# A minibinder against a cyanobacterial Cys-tRNA deacylase

A helical leucine, with a glutamate on one side and a phenylalanine on the other, marks this site on the Cys-tRNA(Pro)/Cys-tRNA(Cys) deacylase from Cyanophyceae. It belongs to a small hydrophobic patch edged with acidic side chains, and facing it is a helical minibinder of 63 residues.

Target sequence: MKTNAVRVLDNLGIAYELREYEVDPDNLAAESVAEKIGLPPEQVFKTLVARGDRNGICLAVIGGNMQLDLKALAKLSGDRKIETVPLKEVQPLTGYIRGGVTALACKKDYPVYVDELIELFDVISISAGMRGLQILLAPSDYLRAVKGKIGAIAQDK

Starting binder: MRTYERIIRLAERLIRMISRKGHPDLVSILRDLLPRFLAGDISFEELREELRKIYRQFFKSKR

The two are predicted to dock like this:
Amino acid sequence: MKTNAVRVLDNLGIAYELREYEVDPDNLAAESVAEKIGLPPEQVFKTLVARGDRNGICLAVIGGNMQLDLKALAKLSGDRKIETVPLKEVQPLTGYIRGGVTALACKKDYPVYVDELIELFDVISISAGMRGLQILLAPSDYLRAVKGKIGAIAQDK
Amino acid sequence: MRTYERIIRLAERLIRMISRKGHPDLVSILRDLLPRFLAGDISFEELREELRKIYRQFFKSKR
Repeated sequence: MKTNAVRVLDNLGIAYELREYEVDPDNLAAESVAEKIGLPPEQVFKTLVARGDRNGICLAVIGGNMQLDLKALAKLSGDRKIETVPLKEVQPLTGYIRGGVTALACKKDYPVYVDELIELFDVISISAGMRGLQILLAPSDYLRAVKGKIGAIAQDK
Repeated sequence: MRTYERIIRLAERLIRMISRKGHPDLVSILRDLLPRFLAGDISFEELREELRKIYRQFFKSKR
């Protein structure tokens, strides 16, 4: 199945693999997704929507086993303060629902910030823009596709 | 060269993260790897693979 996120990769000539999984509506966590697709949680990357006081909406991409370091993100984005957006705002801002958020083919062309631990892996997993479908691809290709800026924006839980 | 600098930065970040959680065995392995890489005794890809293994071991998601 070709989502808008997958079409972006096709248009860029990027190699990828798709993995389907059975959605648990009571547990959408990246760690649960990782188990279902057979990858370590640190290799599955989640996309969070944040709002900076100076530069507005941005996307933060971090390992599924980590939490966002808002202070580090603010420094990287050039904001004084950043907060994650309330869940109700995610779909209007991105066009994606919770559990299906991806930086590929968002409703608007937001700045994308990616945690540097992504570079440890040959392959990572990210949402295809819908629940039940993941994209596996090389980190260098992902960074190119999302025009991602790398920084140390994740911290241990 | 930018990749070279990034892997060193990643190794140092892993040392800090793991040291905070009290894994002296993993920290010892990390501190041994970086000088060997800088001396040319192990390759970039060998270092990256070892860092990945340590990172996975540090996160006990699989037990």

That leucine is the target's L120, which forms the patch with L117 and F121. The acidic edge comprises D115, E116, E119 and D122, with E42 and D156 elsewhere in the site. The binder meets this surface with helices 1 and 3. All structures and binding outcomes here are computed, reflecting the predicted quality of the interface without support from experiment. Each variant is built on the running best and compared with it.

1. The verdict on L10I is improved predicted binding. On binder helix 1, the leucine rests against the target's E116, L117 and L120. Isoleucine keeps E116 and L120 but gives up L117, while the binder's Y55 gains a hydrogen bond to the target's N65. Since the two side chains are equal in size, the benefit probably comes from shape, perhaps through a small change in how the helices settle. L10I is carried forward.

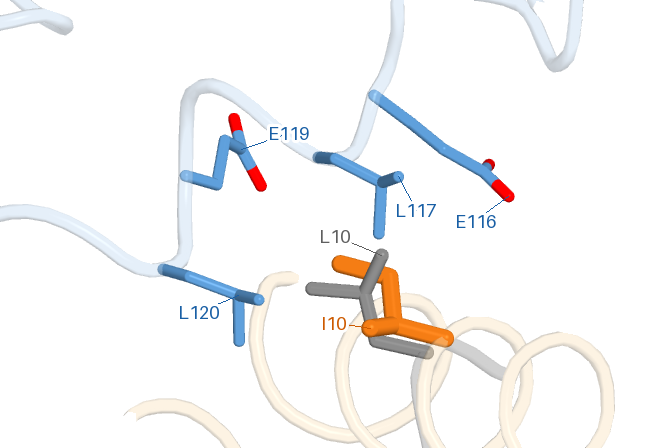
L10I beside target residues E116, L117, E119 and L120, with the old side chain in gray, the new one in orange and the target's residues in blue. Here and below, any dashes link polar atoms that lie close in one sampled model; the text goes by what most predictions agree on, which may be fewer bonds.

2. Due to R6K, the modelled interaction is undermined. The helix 1 arginine forms a salt bridge with the target's E119 and lies against both E119 and I150. Lysine preserves the contacts with E119 but no longer reaches I150. The charge is the same, so the broad guanidinium group seems to supply useful packing as well. R6 stays.

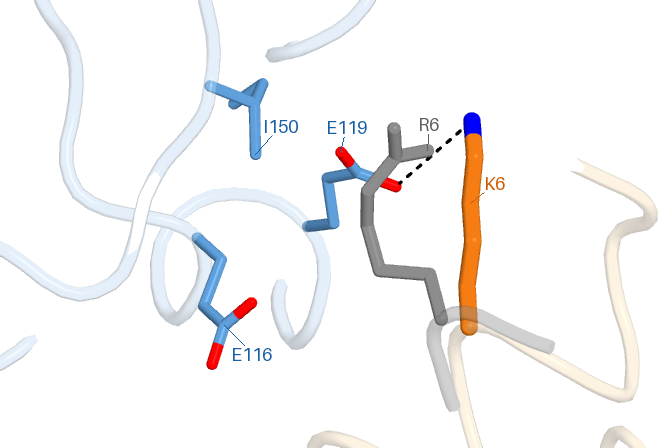
R6K with the target's E116, E119 and I150.

3. The M17H variant is predicted to engage the target far less strongly than the running best does. Further along helix 1, the methionine leans on the target's D156. Histidine keeps that contact and even adds a hydrogen bond to it, so the contacts do not explain the drop. Possibly a rigid, polar ring is harder to accommodate here than a flexible, nonpolar chain. M17 is retained.

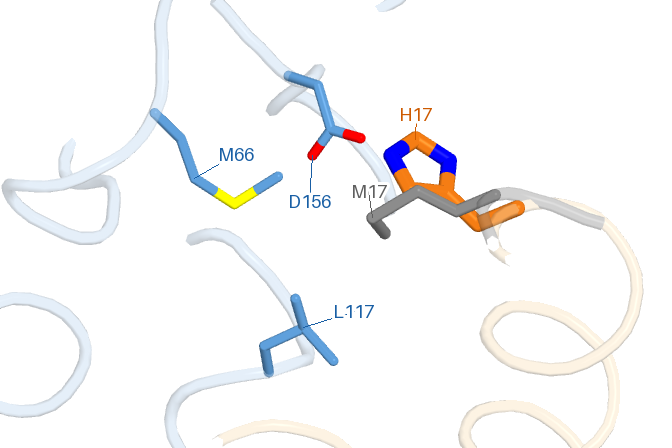
M17H near the target's M66, L117 and D156.

4. For K62L, the verdict is essentially unchanged predicted binding. The lysine, at the end of helix 3, pairs with the target's D156, which leucine only grazes. Meanwhile the binder's R20 picks up a salt bridge to D156, and its K21 hydrogen-bonds to the backbone of the target's K157. These other basic residues may make up for the lost pairing. The running best keeps K62.

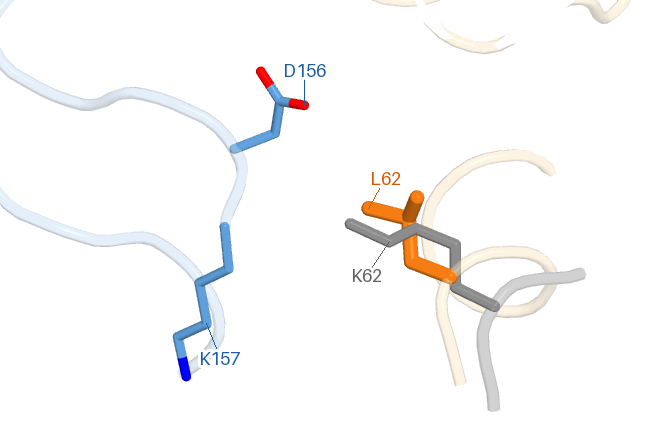
K62L alongside the target's D156 and K157.

5. With R52V, the computed interaction is severely undermined. The helix 3 arginine donates a hydrogen bond to the target's L120 backbone and lies against F121. Valine touches both residues but cannot make the bond, and the binder's R48 also loses its hold on the backbone of the target's E119 and F121. The cost may lie in this disturbance of a neighbour, or in valine's poor fit to a helix, as much as in the missing arginine. The substitution is dropped.

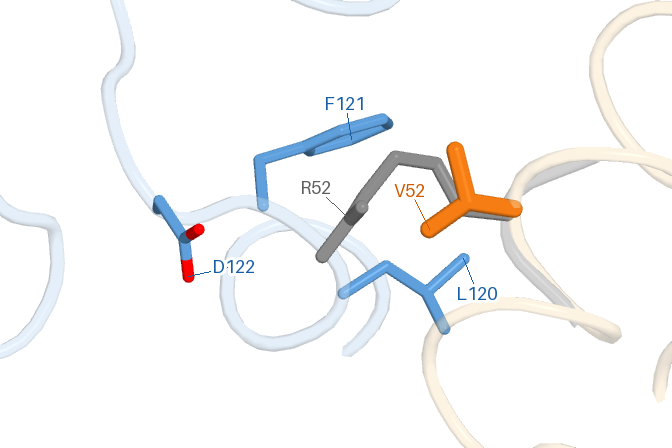
R52V facing the target's L120, F121 and D122.

6. The R13K variant is expected to bind much more weakly than the running best. From helix 1, arginine bridges the target's D115 and E116, packs against L117 and A152, and hydrogen-bonds to the A154 backbone. Lysine holds on to D115 and A154 and loses the rest. Positive charge alone appears insufficient: a flat guanidinium can serve several partners at once in a way that a compact amine cannot. R13 remains.

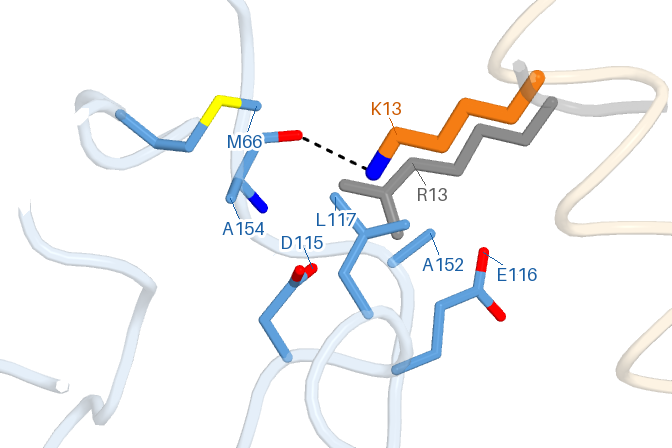
R13K among the target's D115, E116, L117, A152 and A154.

7. The verdict on R48M is sharply reduced predicted binding. This helix 3 arginine hydrogen-bonds to the target's backbone at E119 and F121, pairs with D122 and rests on L120. Methionine preserves only the L120 contact. The binder's I10, R52 and Y55 also lose contacts, with the target's L120, F121 and N65 respectively, which suggests that the arginine's polar tip helps seat the wider interface. R48 is kept.

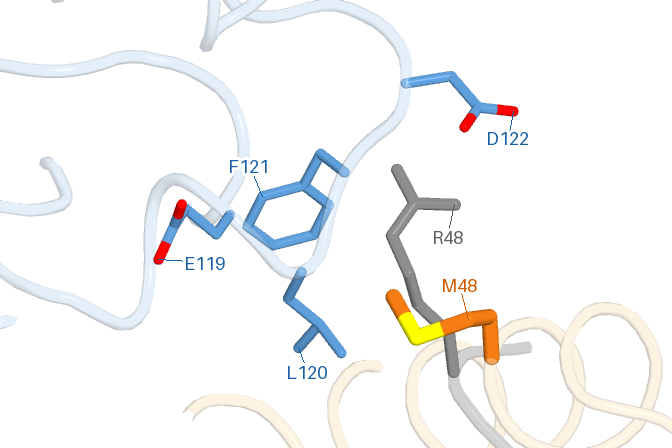
R48M next to the target's E119, L120, F121 and D122.

8. Due to R56H, the predicted interaction is reinforced. In the running best, this helix 3 arginine lies against the target's P40 and E42 without forming a salt bridge. Histidine stays on P40 and hydrogen-bonds to E42. Elsewhere the binder's K62 settles against the target's D156, while its R52 loses the bond to the L120 backbone. A shorter side chain may simply fit this edge better, so the new hydrogen bond need not be the cause. R56H joins L10I in the running best.

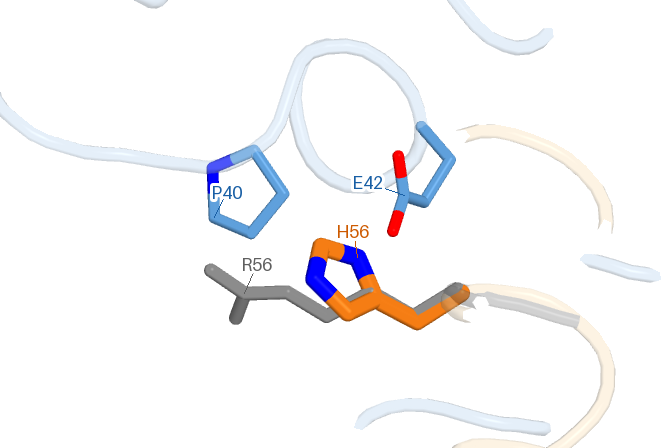
R56H with the target's P40 and E42.

9. The L14V variant engages the target less strongly in the prediction than the running best does. Both side chains, on helix 1, merely brush the target's L117. The changes lie elsewhere: the binder's M17 gains contact with the target's M66, but its R48 loses the backbone bonds to E119, L120 and F121. The leucine plausibly helps position the binder's own helices, a job the smaller valine may do less well. L14 stays.

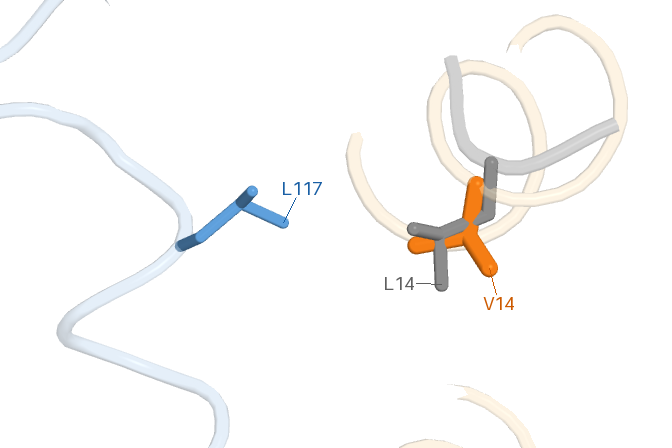
L14V near the target's L117.

10. On R48D, the verdict is greatly reduced predicted binding. Aspartate forfeits the arginine's backbone hydrogen bonds and its salt bridge to the target's D122, and scarcely reaches L120. The binder's R52 takes up bonds to D122 and the L120 backbone, but its L51 comes off L120 and its Y55 loses the bond to N65. A short, acidic side chain seems ill suited to carbonyls and a carboxylate, which call for hydrogen-bond donors that methionine also lacks. R48 is again retained.

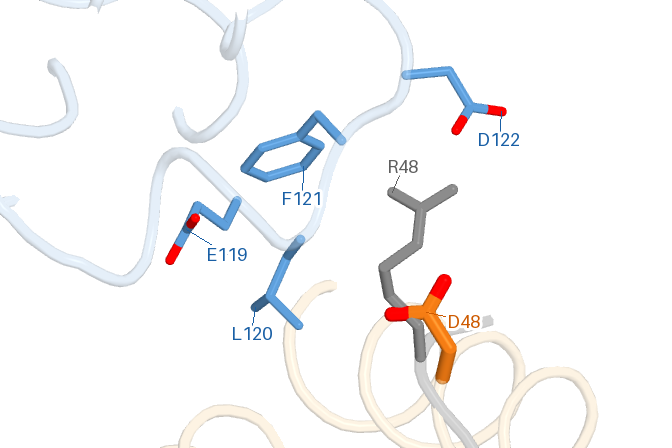
R48D opposite the target's E119, L120, F121 and D122.

11. With R9L, R13E and F58S together, the modelled interaction is undermined. On helix 1, position 9 only skims the target's E116 before and after, whereas glutamate at 13 abandons the arginine's network around D115 and E116. On helix 3, serine loses the phenylalanine's contact with the target's D156, and the binder's K62 lets go of it too. New contacts from the binder's M17 and R52 do not make up the difference. Charge reversal at 13 is the natural suspect, though it is not isolated, and the contacts do not explain why the loss is milder than with R13K. None of the three is kept.

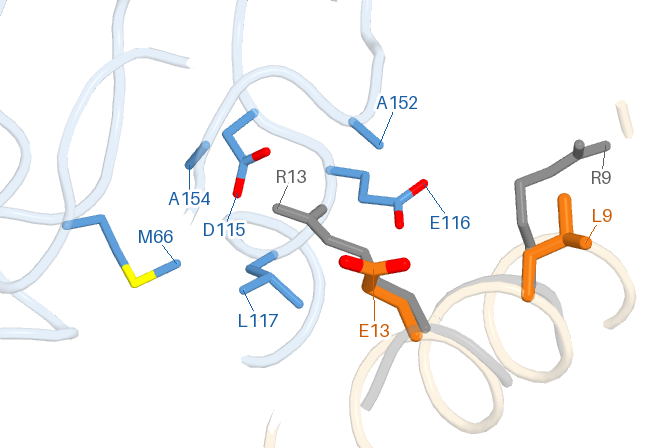
R13E and R9L with the target's D115, E116, L117, A152 and A154.

12. The I10Y variant is predicted to hold the target less firmly than the running best does. Isoleucine touches the target's E116 and L120, and tyrosine extends this to L117 and E119, with a hydrogen bond to the latter. The binder's K21 and R52 gain contacts too, but its R6 stops packing against E119 and its Y55 loses the bond to N65. The large ring may crowd its neighbours, outweighing the added contacts. I10 remains.

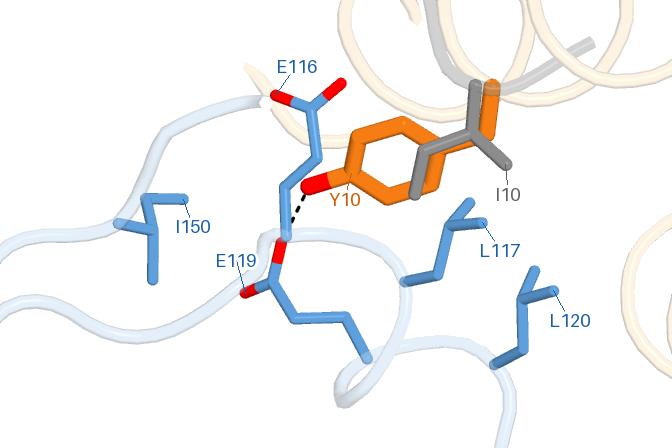
I10Y amid the target's E116, L117, E119, L120 and I150.

13. The verdict on R52A, F58Y and F59A, all on helix 3, is improved predicted binding. Tyrosine keeps the phenylalanine's contact with the target's D156 and adds a hydrogen bond to it. The alanines at 52 and 59 give up packing against the target's F121 and N65 respectively. The binder also loses K21's salt bridge to D156 and R48's bond to the E119 backbone, but its E45 no longer sits close to the like-charged D122 of the target. The new bond, reduced repulsion and alanine's preference for helices could each contribute, and their effects cannot be separated. All three substitutions are carried forward.

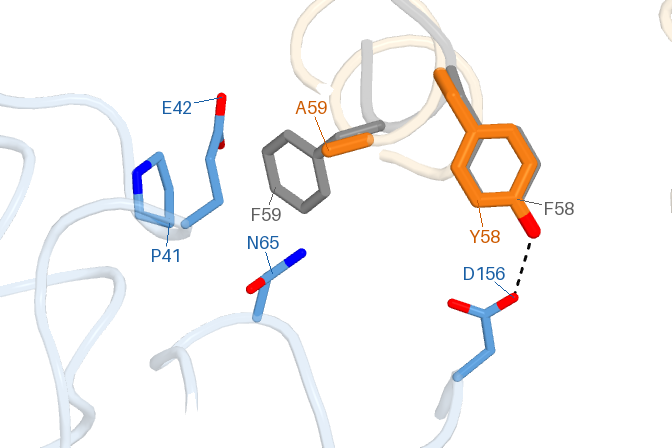
F59A and F58Y with the target's P41, E42, N65 and D156.

14. Under H56T, the computed interaction is essentially undisturbed. Threonine loses the histidine's packing against the target's P40 and its bond to E42, making only glancing contact with E42 and F121. The binder's A59 now meets E42 and its R48 pairs with D122, although its E45 also returns to that acid's vicinity. The histidine's hydrogen bond therefore looks dispensable, consistent with a preference for something shorter than arginine. H56 stays in the running best.

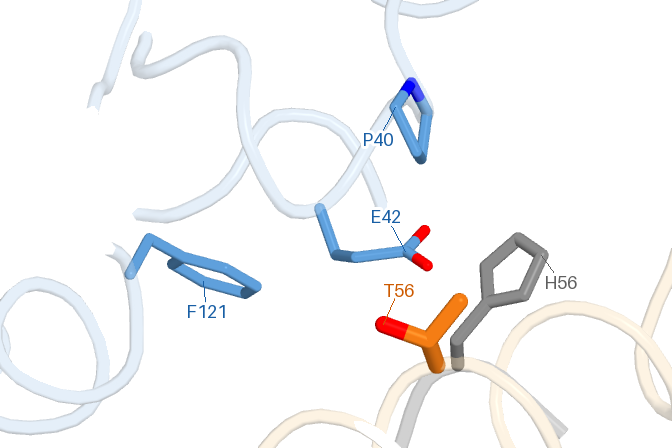
H56T beside the target's P40, E42 and F121.

15. The variant combining K21R, L51F and Y55I is expected to engage the target far less strongly than the running best. On helix 1, arginine at 21 gains a salt bridge to the target's D156 and a bond to the K157 backbone. On helix 3, phenylalanine at 51 meets L120 just as leucine does. Tyrosine at 55, however, spans the target's E42, L117, L120 and F121 and hydrogen-bonds to N65, while isoleucine reaches only E42. Uncovering the hydrophobic patch is the likeliest cause, though Y55I is not tested alone. The set is discarded.

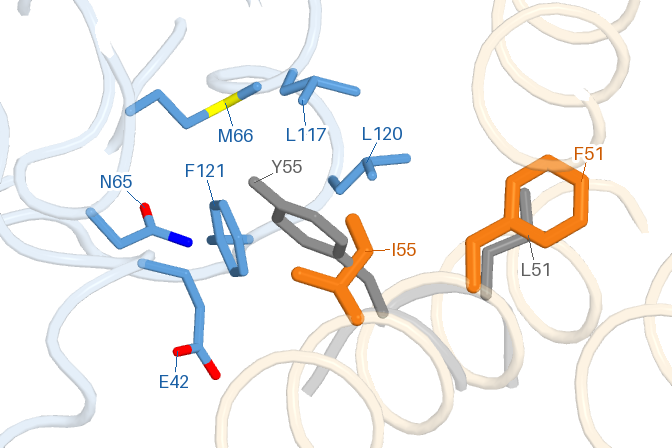
Y55I and L51F with the target's E42, N65, L117, L120 and F121.

16. For E50G, the verdict is about the same predicted binding. Neither glutamate nor glycine at this helix 3 position makes lasting contact with the target, which probably explains the indifference. Glycine generally destabilizes helices, but no clear penalty shows here. The substitution is not adopted.

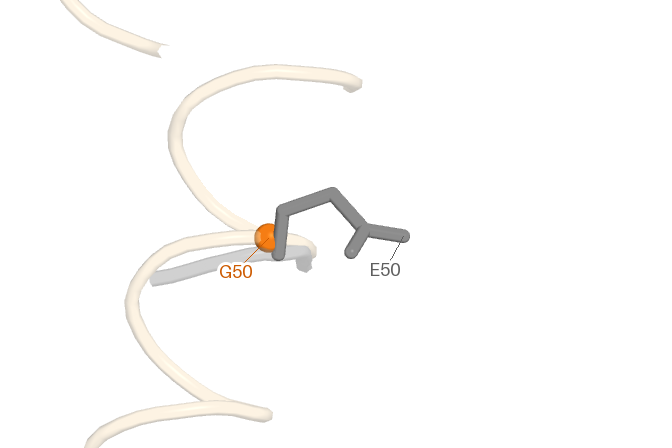
E50G on the binder, with no target residue near enough to be drawn.

17. Due to A59P, the predicted interaction is undermined. Alanine lightly touches the target's E42 and N65, whereas proline makes no persistent contact, and the binder's K62 loses its salt bridge to the target's D156. Proline lacks the amide hydrogen that a helix needs, so it probably distorts the end of helix 3 and displaces K62 a turn later. A59 is kept.

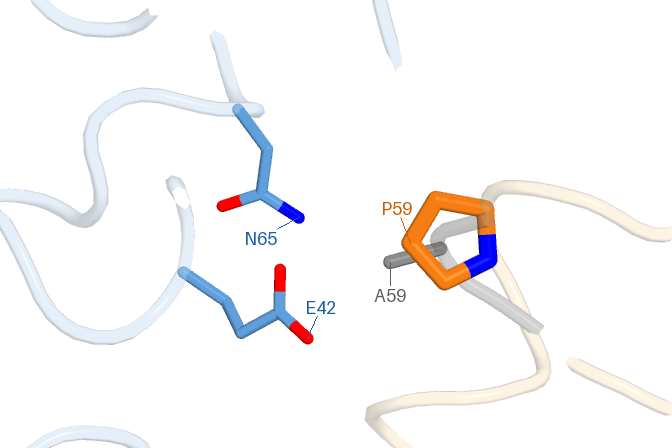
A59P near the target's E42 and N65.

The best design overall is variant 13, which carries L10I, R52A, R56H, F58Y and F59A. It is predicted to bind far better than the starting binder, and its interface is modelled with confidence.

Final binder: MRTYERIIRIAERLIRMISRKGHPDLVSILRDLLPRFLAGDISFEELREELAKIYHQYAKSKR

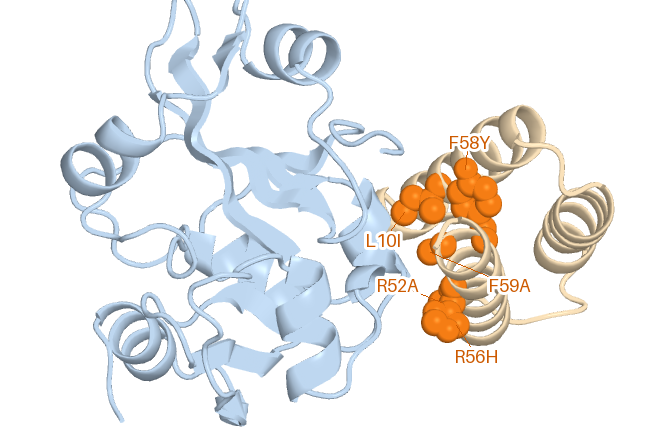
The final complex, with the target in pale blue, the binder in pale orange and the side chains that differ from the start as orange spheres.

The predictions favor a binder that covers the target's L117, L120 and F121 with well-fitted side chains and meets the acidic edge with arginines. The cover comes from the binder's I10, L51 and Y55, with isoleucine preferred to leucine or tyrosine at 10 and a broad aromatic ring apparently wanted at 55. Arginine matters most at 13 and 48, where it combines charge, packing and hydrogen bonds to the target's backbone, and it also outperforms lysine at 6.

Around that core, the predictions favor methionine at binder position 17, a supporting leucine at 14, and histidine or threonine at 56. Tyrosine at 58, facing the target's D156, does well in combination with alanines at 52 and 59, while positions 50 and 62 tolerate the changes tried. The things to avoid are lysines, neutral residues or acids in place of the anchoring arginines, histidine at 17, valine at 14 or 52, and proline within helix 3. Extra contacts alone are no assurance of better predicted binding, especially when they come at the expense of those already in place.